Design review of a minibinder against RecX

The target is the regulatory protein RecX from Clostridioides difficile.

Target sequence: MKDKNKALKILYHADKSEKKLKEKLSSEFDENIIERVIDFLKSYNLVNDSVLAQKIVNTNVNLNKCGKNRIKQNLYNKGINRSTINEAVSELDKDTEFE

Starting minibinder sequence: PGVEEVFKTDEERLAALKALFDQLDEMVDSGASEEEQKEALRAILELLAAIRSEEIRRMVKRAVRRIGRKMRRKMGGRNPEAMRMMRRAEEALQ

A model of the two together, with the target as the first chain:
Amino acid sequence: MKDKNKALKILYHADKSEKKLKEKLSSEFDENIIERVIDFLKSYNLVNDSVLAQKIVNTNVNLNKCGKNRIKQNLYNKGINRSTINEAVSELDKDTEFE
Amino acid sequence: PGVEEVFKTDEERLAALKALFDQLDEMVDSGASEEEQKEALRAILELLAAIRSEEIRRMVKRAVRRIGRKMRRKMGGRNPEAMRMMRRAEEALQ
Repeated sequence: MKDKNKALKILYHADKSEKKLKEKLSSEFDENIIERVIDFLKSYNLVNDSVLAQKIVNTNVNLNKCGKNRIKQNLYNKGINRSTINEAVSELDKDTEFE
Repeated sequence: PGVEEVFKTDEERLAALKALFDQLDEMVDSGASEEEQKEALRAILELLAAIRSEEIRRMVKRAVRRIGRKMRRKMGGRNPEAMRMMRRAEEALQ
């Protein structure tokens, strides 16, 4: 991925995805502990991949910087699963304005 | 139900704190809302109150101080409620 410019970095609303957070914890903690931590964070709305995906989509649309395929790639790189990615970008098609 | 009902060991509490520190660190870098920062800090404060091990308190103290310095640097007087909660977290470990 080559889209690591300064503007993209500034616009990341960047809670980690569930996958990335599990990967960071896996070097130190057992899987059962990690699953309990993830559930705890979800109950506080501090991990939510659908919300994260939507924030990334909205940011890229507002800056008019990325096409749909680049947005999907950015979401994949964040560890967001395909079904969540597809749902987030399908809302972009519905919300596209022509002015 | 409080954090004492969710986590039974300081190892579990440490894992949760490391995850929360990572999320707060990302929020500060990305300019997340004050309300989002406060939610993370609320969870951090609950976990800090439950930790019993002195070794784990020392490890957590360093992380809390690092994030506090970053928040003071990045916020510059913005997000006063989140900054107040961050100071409470620092003081809880004194």

All structures and binding effects here are model predictions, and experiments might show something different.

The first variant, E11Q/K18D, greatly underperforms the starting design in silico. In binder helix 1, E11 lies against target F29 and I33, while K18 touches F29 and forms a salt bridge with target E28. The variant has no reliable binding pose. Aspartate would put a negative charge beside E28, a plausible cause, although E11Q may contribute too.

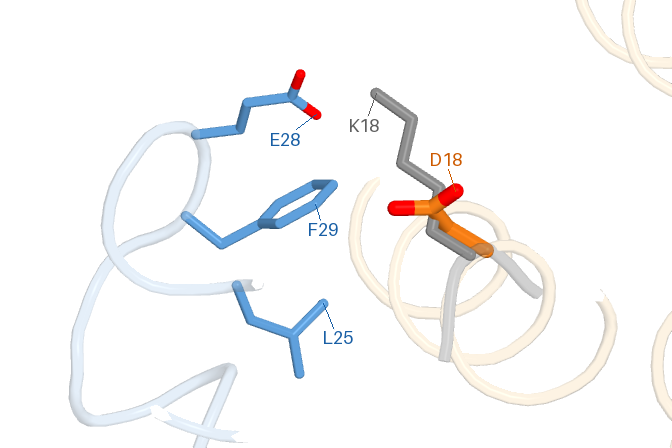
K18D is shown near target L25, E28 and F29, with the old side chain gray, the new one orange and target residues blue. Here and below, any dashes link polar atoms that lie close in one sampled model; the text goes by what most predictions agree on, which may be fewer bonds.

With L47E, in binder helix 2, predicted binding is sharply reduced. The leucine rests against the ring of target F40, and with glutamate the model cannot place the binder with confidence. A carboxylate is probably too costly to shield from water against this aromatic surface.

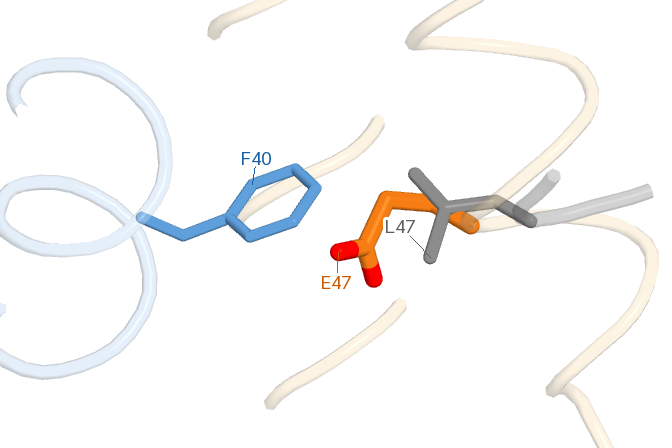
L47E is overlaid on the earlier design's pose beside target F40.

E39S leaves predicted binding essentially unchanged, and the starting design stays. In binder helix 2, the glutamate lies along target Y44 and L46, whereas serine makes a hydrogen bond to the Y44 backbone. The new bond may roughly offset the lost packing.

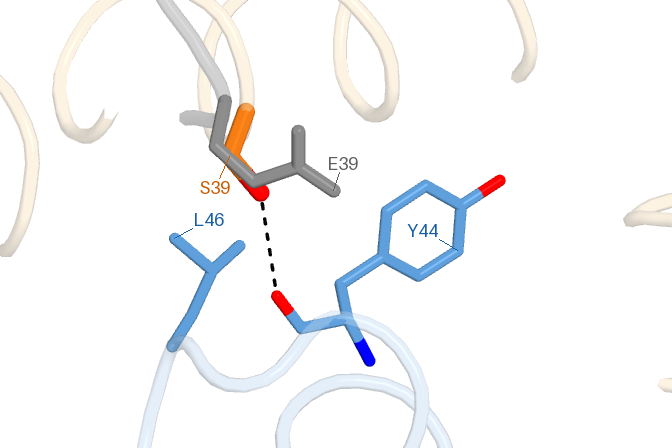
E39S is shown with target Y44 and L46.

The M27K variant falls far behind the starting design in silico. M27, in binder helix 1, only grazes target A14, D15 and L46, yet lysine leaves no dependable pose. Such light contacts do not explain so large a loss.

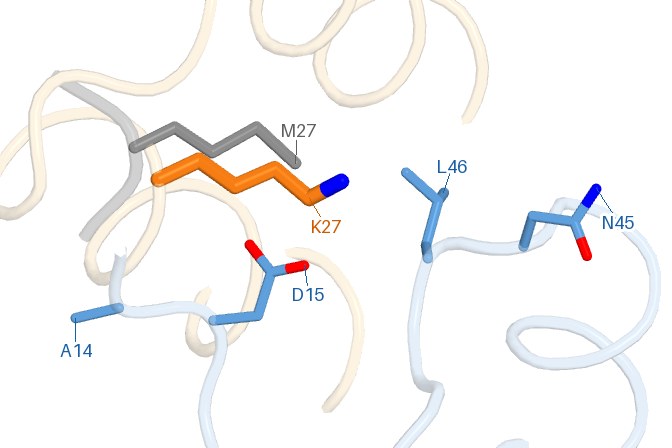
M27K is laid onto the earlier design's pose near target A14, D15, N45 and L46.

Predicted binding is improved by E26D, which becomes the best design so far. Glutamate at this helix 1 position touches target A14 and forms a salt bridge with target K16. Aspartate keeps the bridge and gives up the A14 contact. Being shorter and less flexible, it may hold the same charge pair at a lower entropic cost.

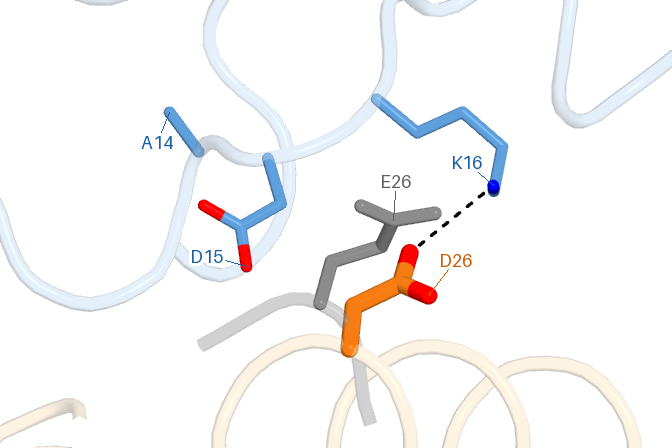
E26D is shown beside target A14, D15 and K16.

A19E underperforms the best design so far by a wide margin in silico. The alanine, in binder helix 1, touches target L21 and faces a hydrophobic patch that includes L25, V37, I38 and L41. No credible pose emerges with glutamate, probably because its charge would be buried without a partner.

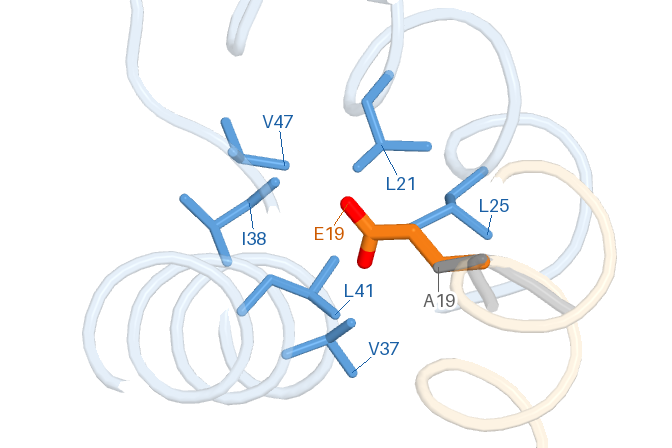
A19E is superimposed on the earlier design's pose among target L21, L25, V37, I38, L41 and V47.

Q23L outperforms the best design so far in silico and is carried forward. In binder helix 1, the glutamine hydrogen-bonds to the backbone of target L46, while leucine instead nestles against target L41. Extending the nonpolar contact appears to be worth more here than that hydrogen bond.

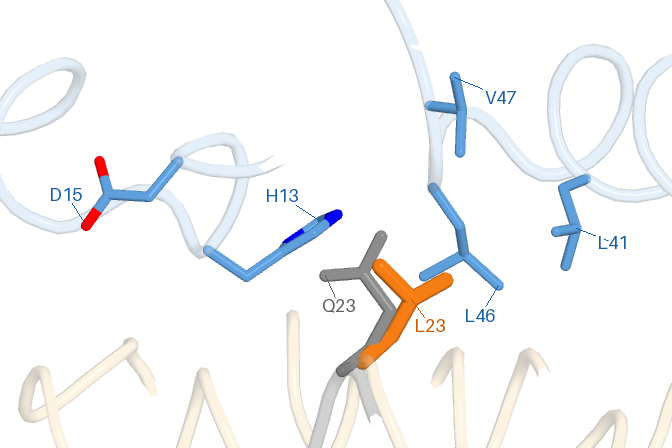
Q23L is shown with target H13, D15, L41, L46 and V47.

For K8E, predicted binding is about the same, and the mutation is not kept. Both side chains, in the binder's N-terminal loop, merely brush target R36, so the charge reversal yields no salt bridge. Elsewhere, binder E36 picks up a contact with target L11, to no evident benefit.

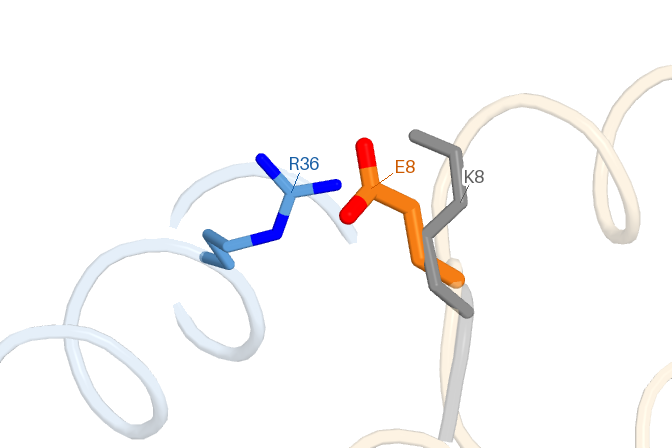
K8E is shown near target R36.

S33Q performs on a par with the best design so far in silico and is set aside. The position lies in the loop between binder helices 1 and 2, where neither serine nor glutamine makes a lasting target contact. One polar residue seems to serve as well as the other.

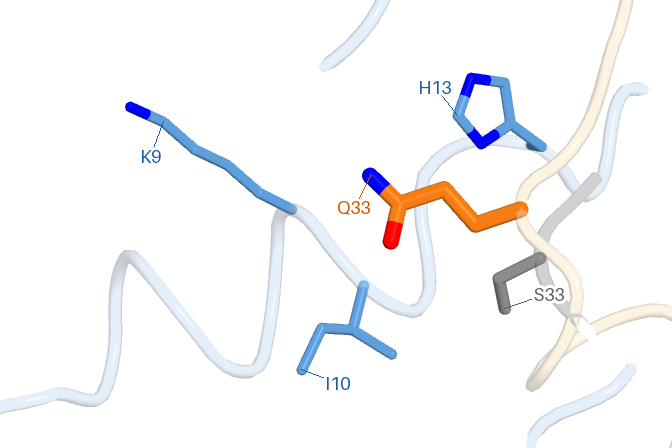
S33Q is shown near target K9, I10 and H13.

L14M/S30T makes no appreciable difference to predicted binding and is not adopted. In binder helix 1, L14 sits against target F29, which methionine only skims. S30 lightly touches target Y12, H13 and D15, and threonine retains just the faint H13 contact. Binder K18 and A32 gain contacts with target L25 and H13, respectively, perhaps compensating.

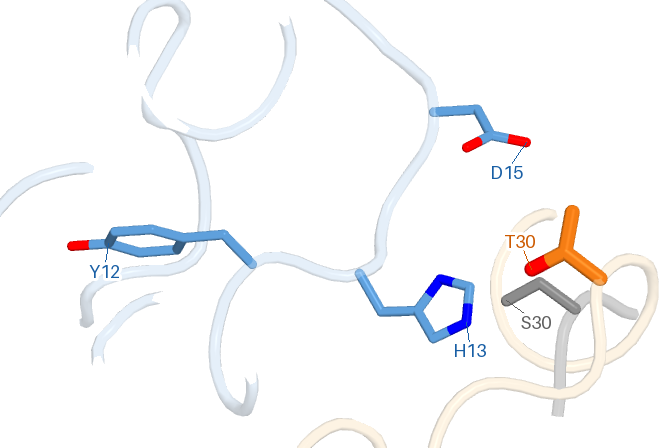
S30T is shown with target Y12, H13 and D15.

Predicted binding is greatly reduced with F7N/L14N. F7, in the binder's N-terminal loop, spans target R36, V37 and F40, and asparagine keeps no stable contact there. N14 still meets target F29, but with a polar amide. Binder E39 also loses target Y44, while binder A16 and L23 gain target F40 and K16. Losing the aromatic ring is the likelier cause, though the two mutations are not tested separately.

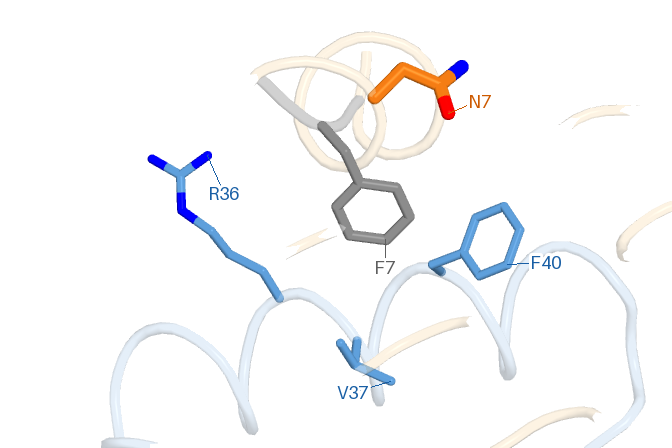
F7N is shown facing target R36, V37 and F40.

E36S/A43H outperforms the best design so far in silico and takes its place. Both positions are in binder helix 2. E36 leans on target Y12, whereas serine hydrogen-bonds to that residue's backbone. H43 keeps the alanine's partners, target F40 and Y44, and offers them a ring. Among other shifts, the backbone of binder P1 gains a hydrogen bond to Y44, while binder E39 and E46 lose contact with it. The serine's bond, the larger aromatic surface or both could account for the gain.

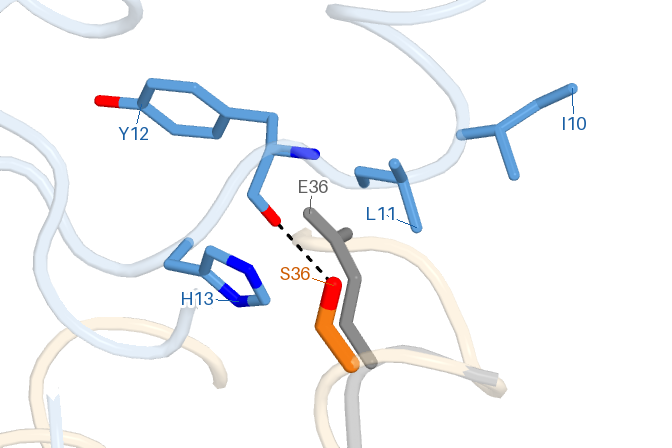
E36S is shown beside target I10, L11, Y12 and H13.

With V6K, predicted binding is effectively unchanged, so valine stays. In the binder's N-terminal loop, V6 touches target R36 and F40. Lysine keeps the F40 contact and hydrogen-bonds to R36 through its backbone, while binder L23 and M27 lose target L21 and A14. Its aliphatic stem can probably stand in for valine, leaving the charge in solvent.

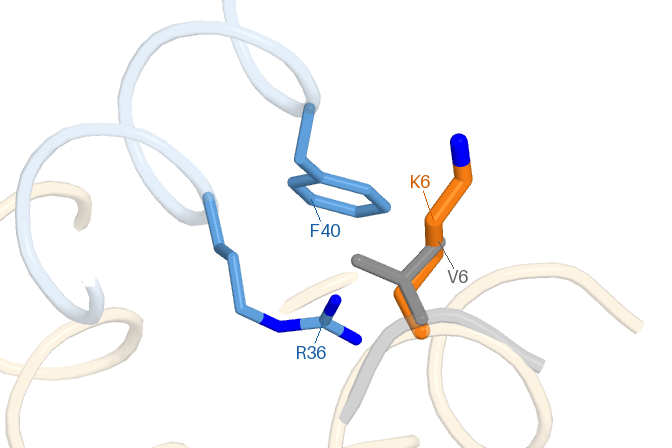
V6K is shown with target R36 and F40.

The K18A/A19M variant underperforms in silico and is dropped. Binder A18 touches target L25 but lacks the lysine's F29 contact and E28 salt bridge. M19 trades the alanine's L21 contact for a broad reach across target L25, V37, I38 and L41. Binder F7 and M27 also lose target R36 and A14. Removing the lysine may cost more than the methionine adds, but their effects cannot be separated here.

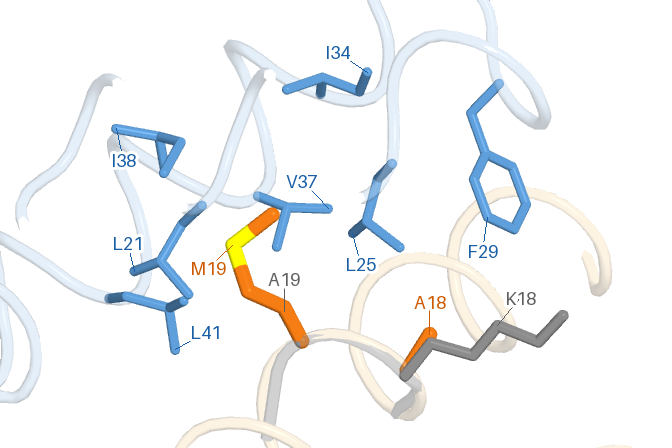
A19M and K18A are shown among target L21, L25, F29, I34, V37, I38 and L41.

With A19M/D26S/E39A, predicted binding is improved, giving a new best design so far. Binder M19 now covers target L21 as well as L25, V37, I38 and L41. S26 replaces the salt bridge to target K16 with a simple contact and hydrogen-bonds to target D15. A39 touches target H13 where the glutamate touched L46. Binder K18, retained this time, gains target L25. Flexible, nonpolar methionine suits the hydrophobic patch and is an appealing explanation, but the credit belongs to the set.

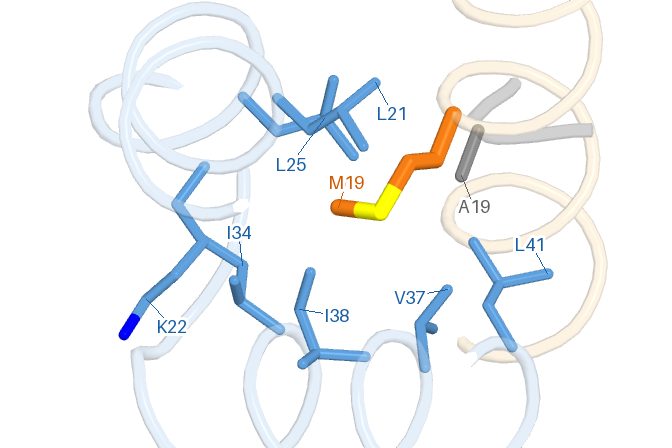
A19M is shown among target L21, K22, L25, I34, V37, I38 and L41.

M19A/S26E/H43A, which restores three starting residues, underperforms in silico and is not kept. Binder A19 reaches only L25 of the target's hydrophobic patch. E26 regains the salt bridge with target K16 but lacks the serine's bond to D15. A43 still touches target F40 and Y44, although binder P1 loses its bond to Y44. The result is consistent with a benefit from filling the patch, without isolating it.

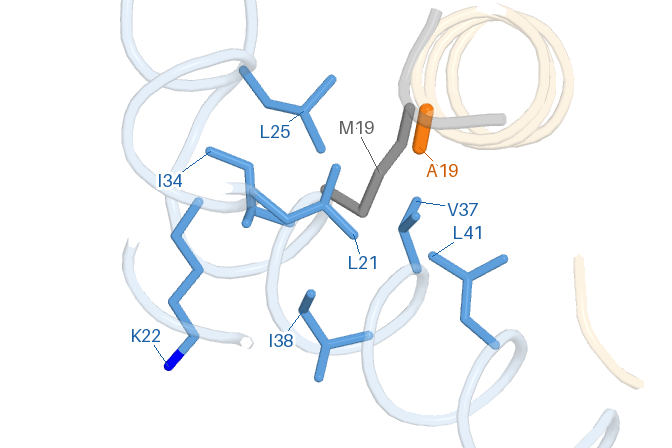
M19A is shown among target L21, K22, L25, I34, V37, I38 and L41.

Predicted binding is reduced for L23I/M27R, and neither mutation is retained. Binder L23 by now touches target D15 and L46, and isoleucine swaps D15 for L21. M27 lies against target H13 and D15, with a backbone hydrogen bond to D15. Arginine still touches D15 but bonds to the H13 backbone instead, and binder S36 and A39 lose their hold on H13. Together with M27K, this suggests that position 27 dislikes a positive charge, though the branched isoleucine may also fit poorly.

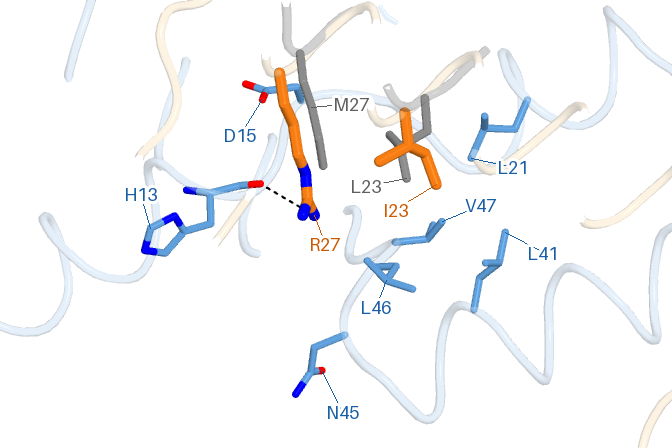
L23I and M27R are shown with target H13, D15, L21, L41, N45, L46 and V47.

F7Q/E11Y/A16V underperforms severely in silico. Beforehand, binder F7 rests on target V37 and F40, E11 on F29 and I33, and A16 on V37. The variant cannot be positioned reliably. Glutamine removes the aromatic ring, as asparagine did earlier, while tyrosine and valine add bulk that may crowd the target helices. Any of these could be responsible.

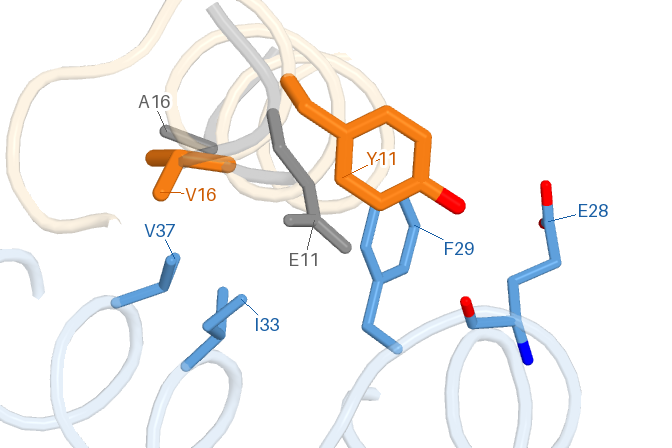
A16V and E11Y are overlaid on the earlier design's pose near target E28, F29, I33 and V37.

The best design overall carries A19M/Q23L/E26S/E36S/E39A/A43H. It far outperforms the starting design in silico, and its interface is predicted with confidence.

Final sequence: PGVEEVFKTDEERLAALKMLFDLLDSMVDSGASEESQKAALRHILELLAAIRSEEIRRMVKRAVRRIGRKMRRKMGGRNPEAMRMMRRAEEALQ

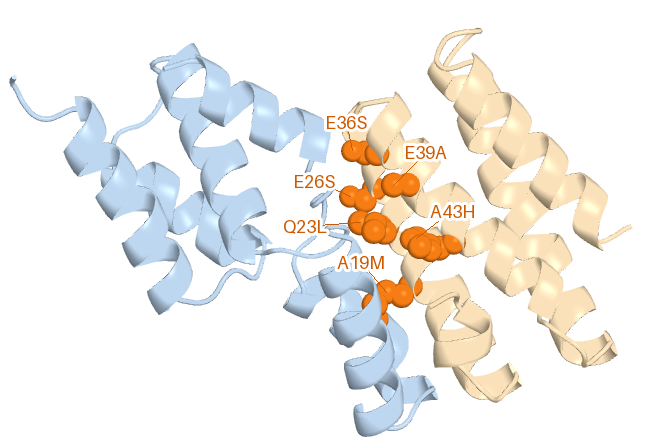
The whole final complex is shown with the target pale blue, the binder pale orange and the side chains that differ from the start as orange spheres.

The predictions favor a binder that covers the hydrophobic faces of the RecX helices. Target L21, L25, V37, I38 and L41 suit a long nonpolar side chain at binder position 19, with L20 alongside and leucine rather than glutamine at 23. Target F40 and Y44 are met by binder V3, V6, F7 and H43, and the results support an aromatic ring at 7 and a hydrophobic residue at 47. Around target F29, binder E11, L14 and A15 supply packing, flanked by salt bridges from binder K18 to target E28 and from binder E12 to target R36.

Near the target loop from Y12 to K16, the predictions lean toward short polar side chains, aspartate or serine at binder position 26 and serine at 36, with methionine kept at 27. The support for M19, S26, S36, A39 and H43, like that for F7 and K18, comes from combined mutations, so their individual contributions remain uncertain.

Predicted binding suffers most clearly with glutamate at binder position 19 or 47 and with lysine at 27. Polar replacements for F7, removal of K18 and added bulk at 11 and 16 also warrant caution. Binder positions 6, 8, 33 and 39 each tolerate the single substitution tried and appear to leave more freedom.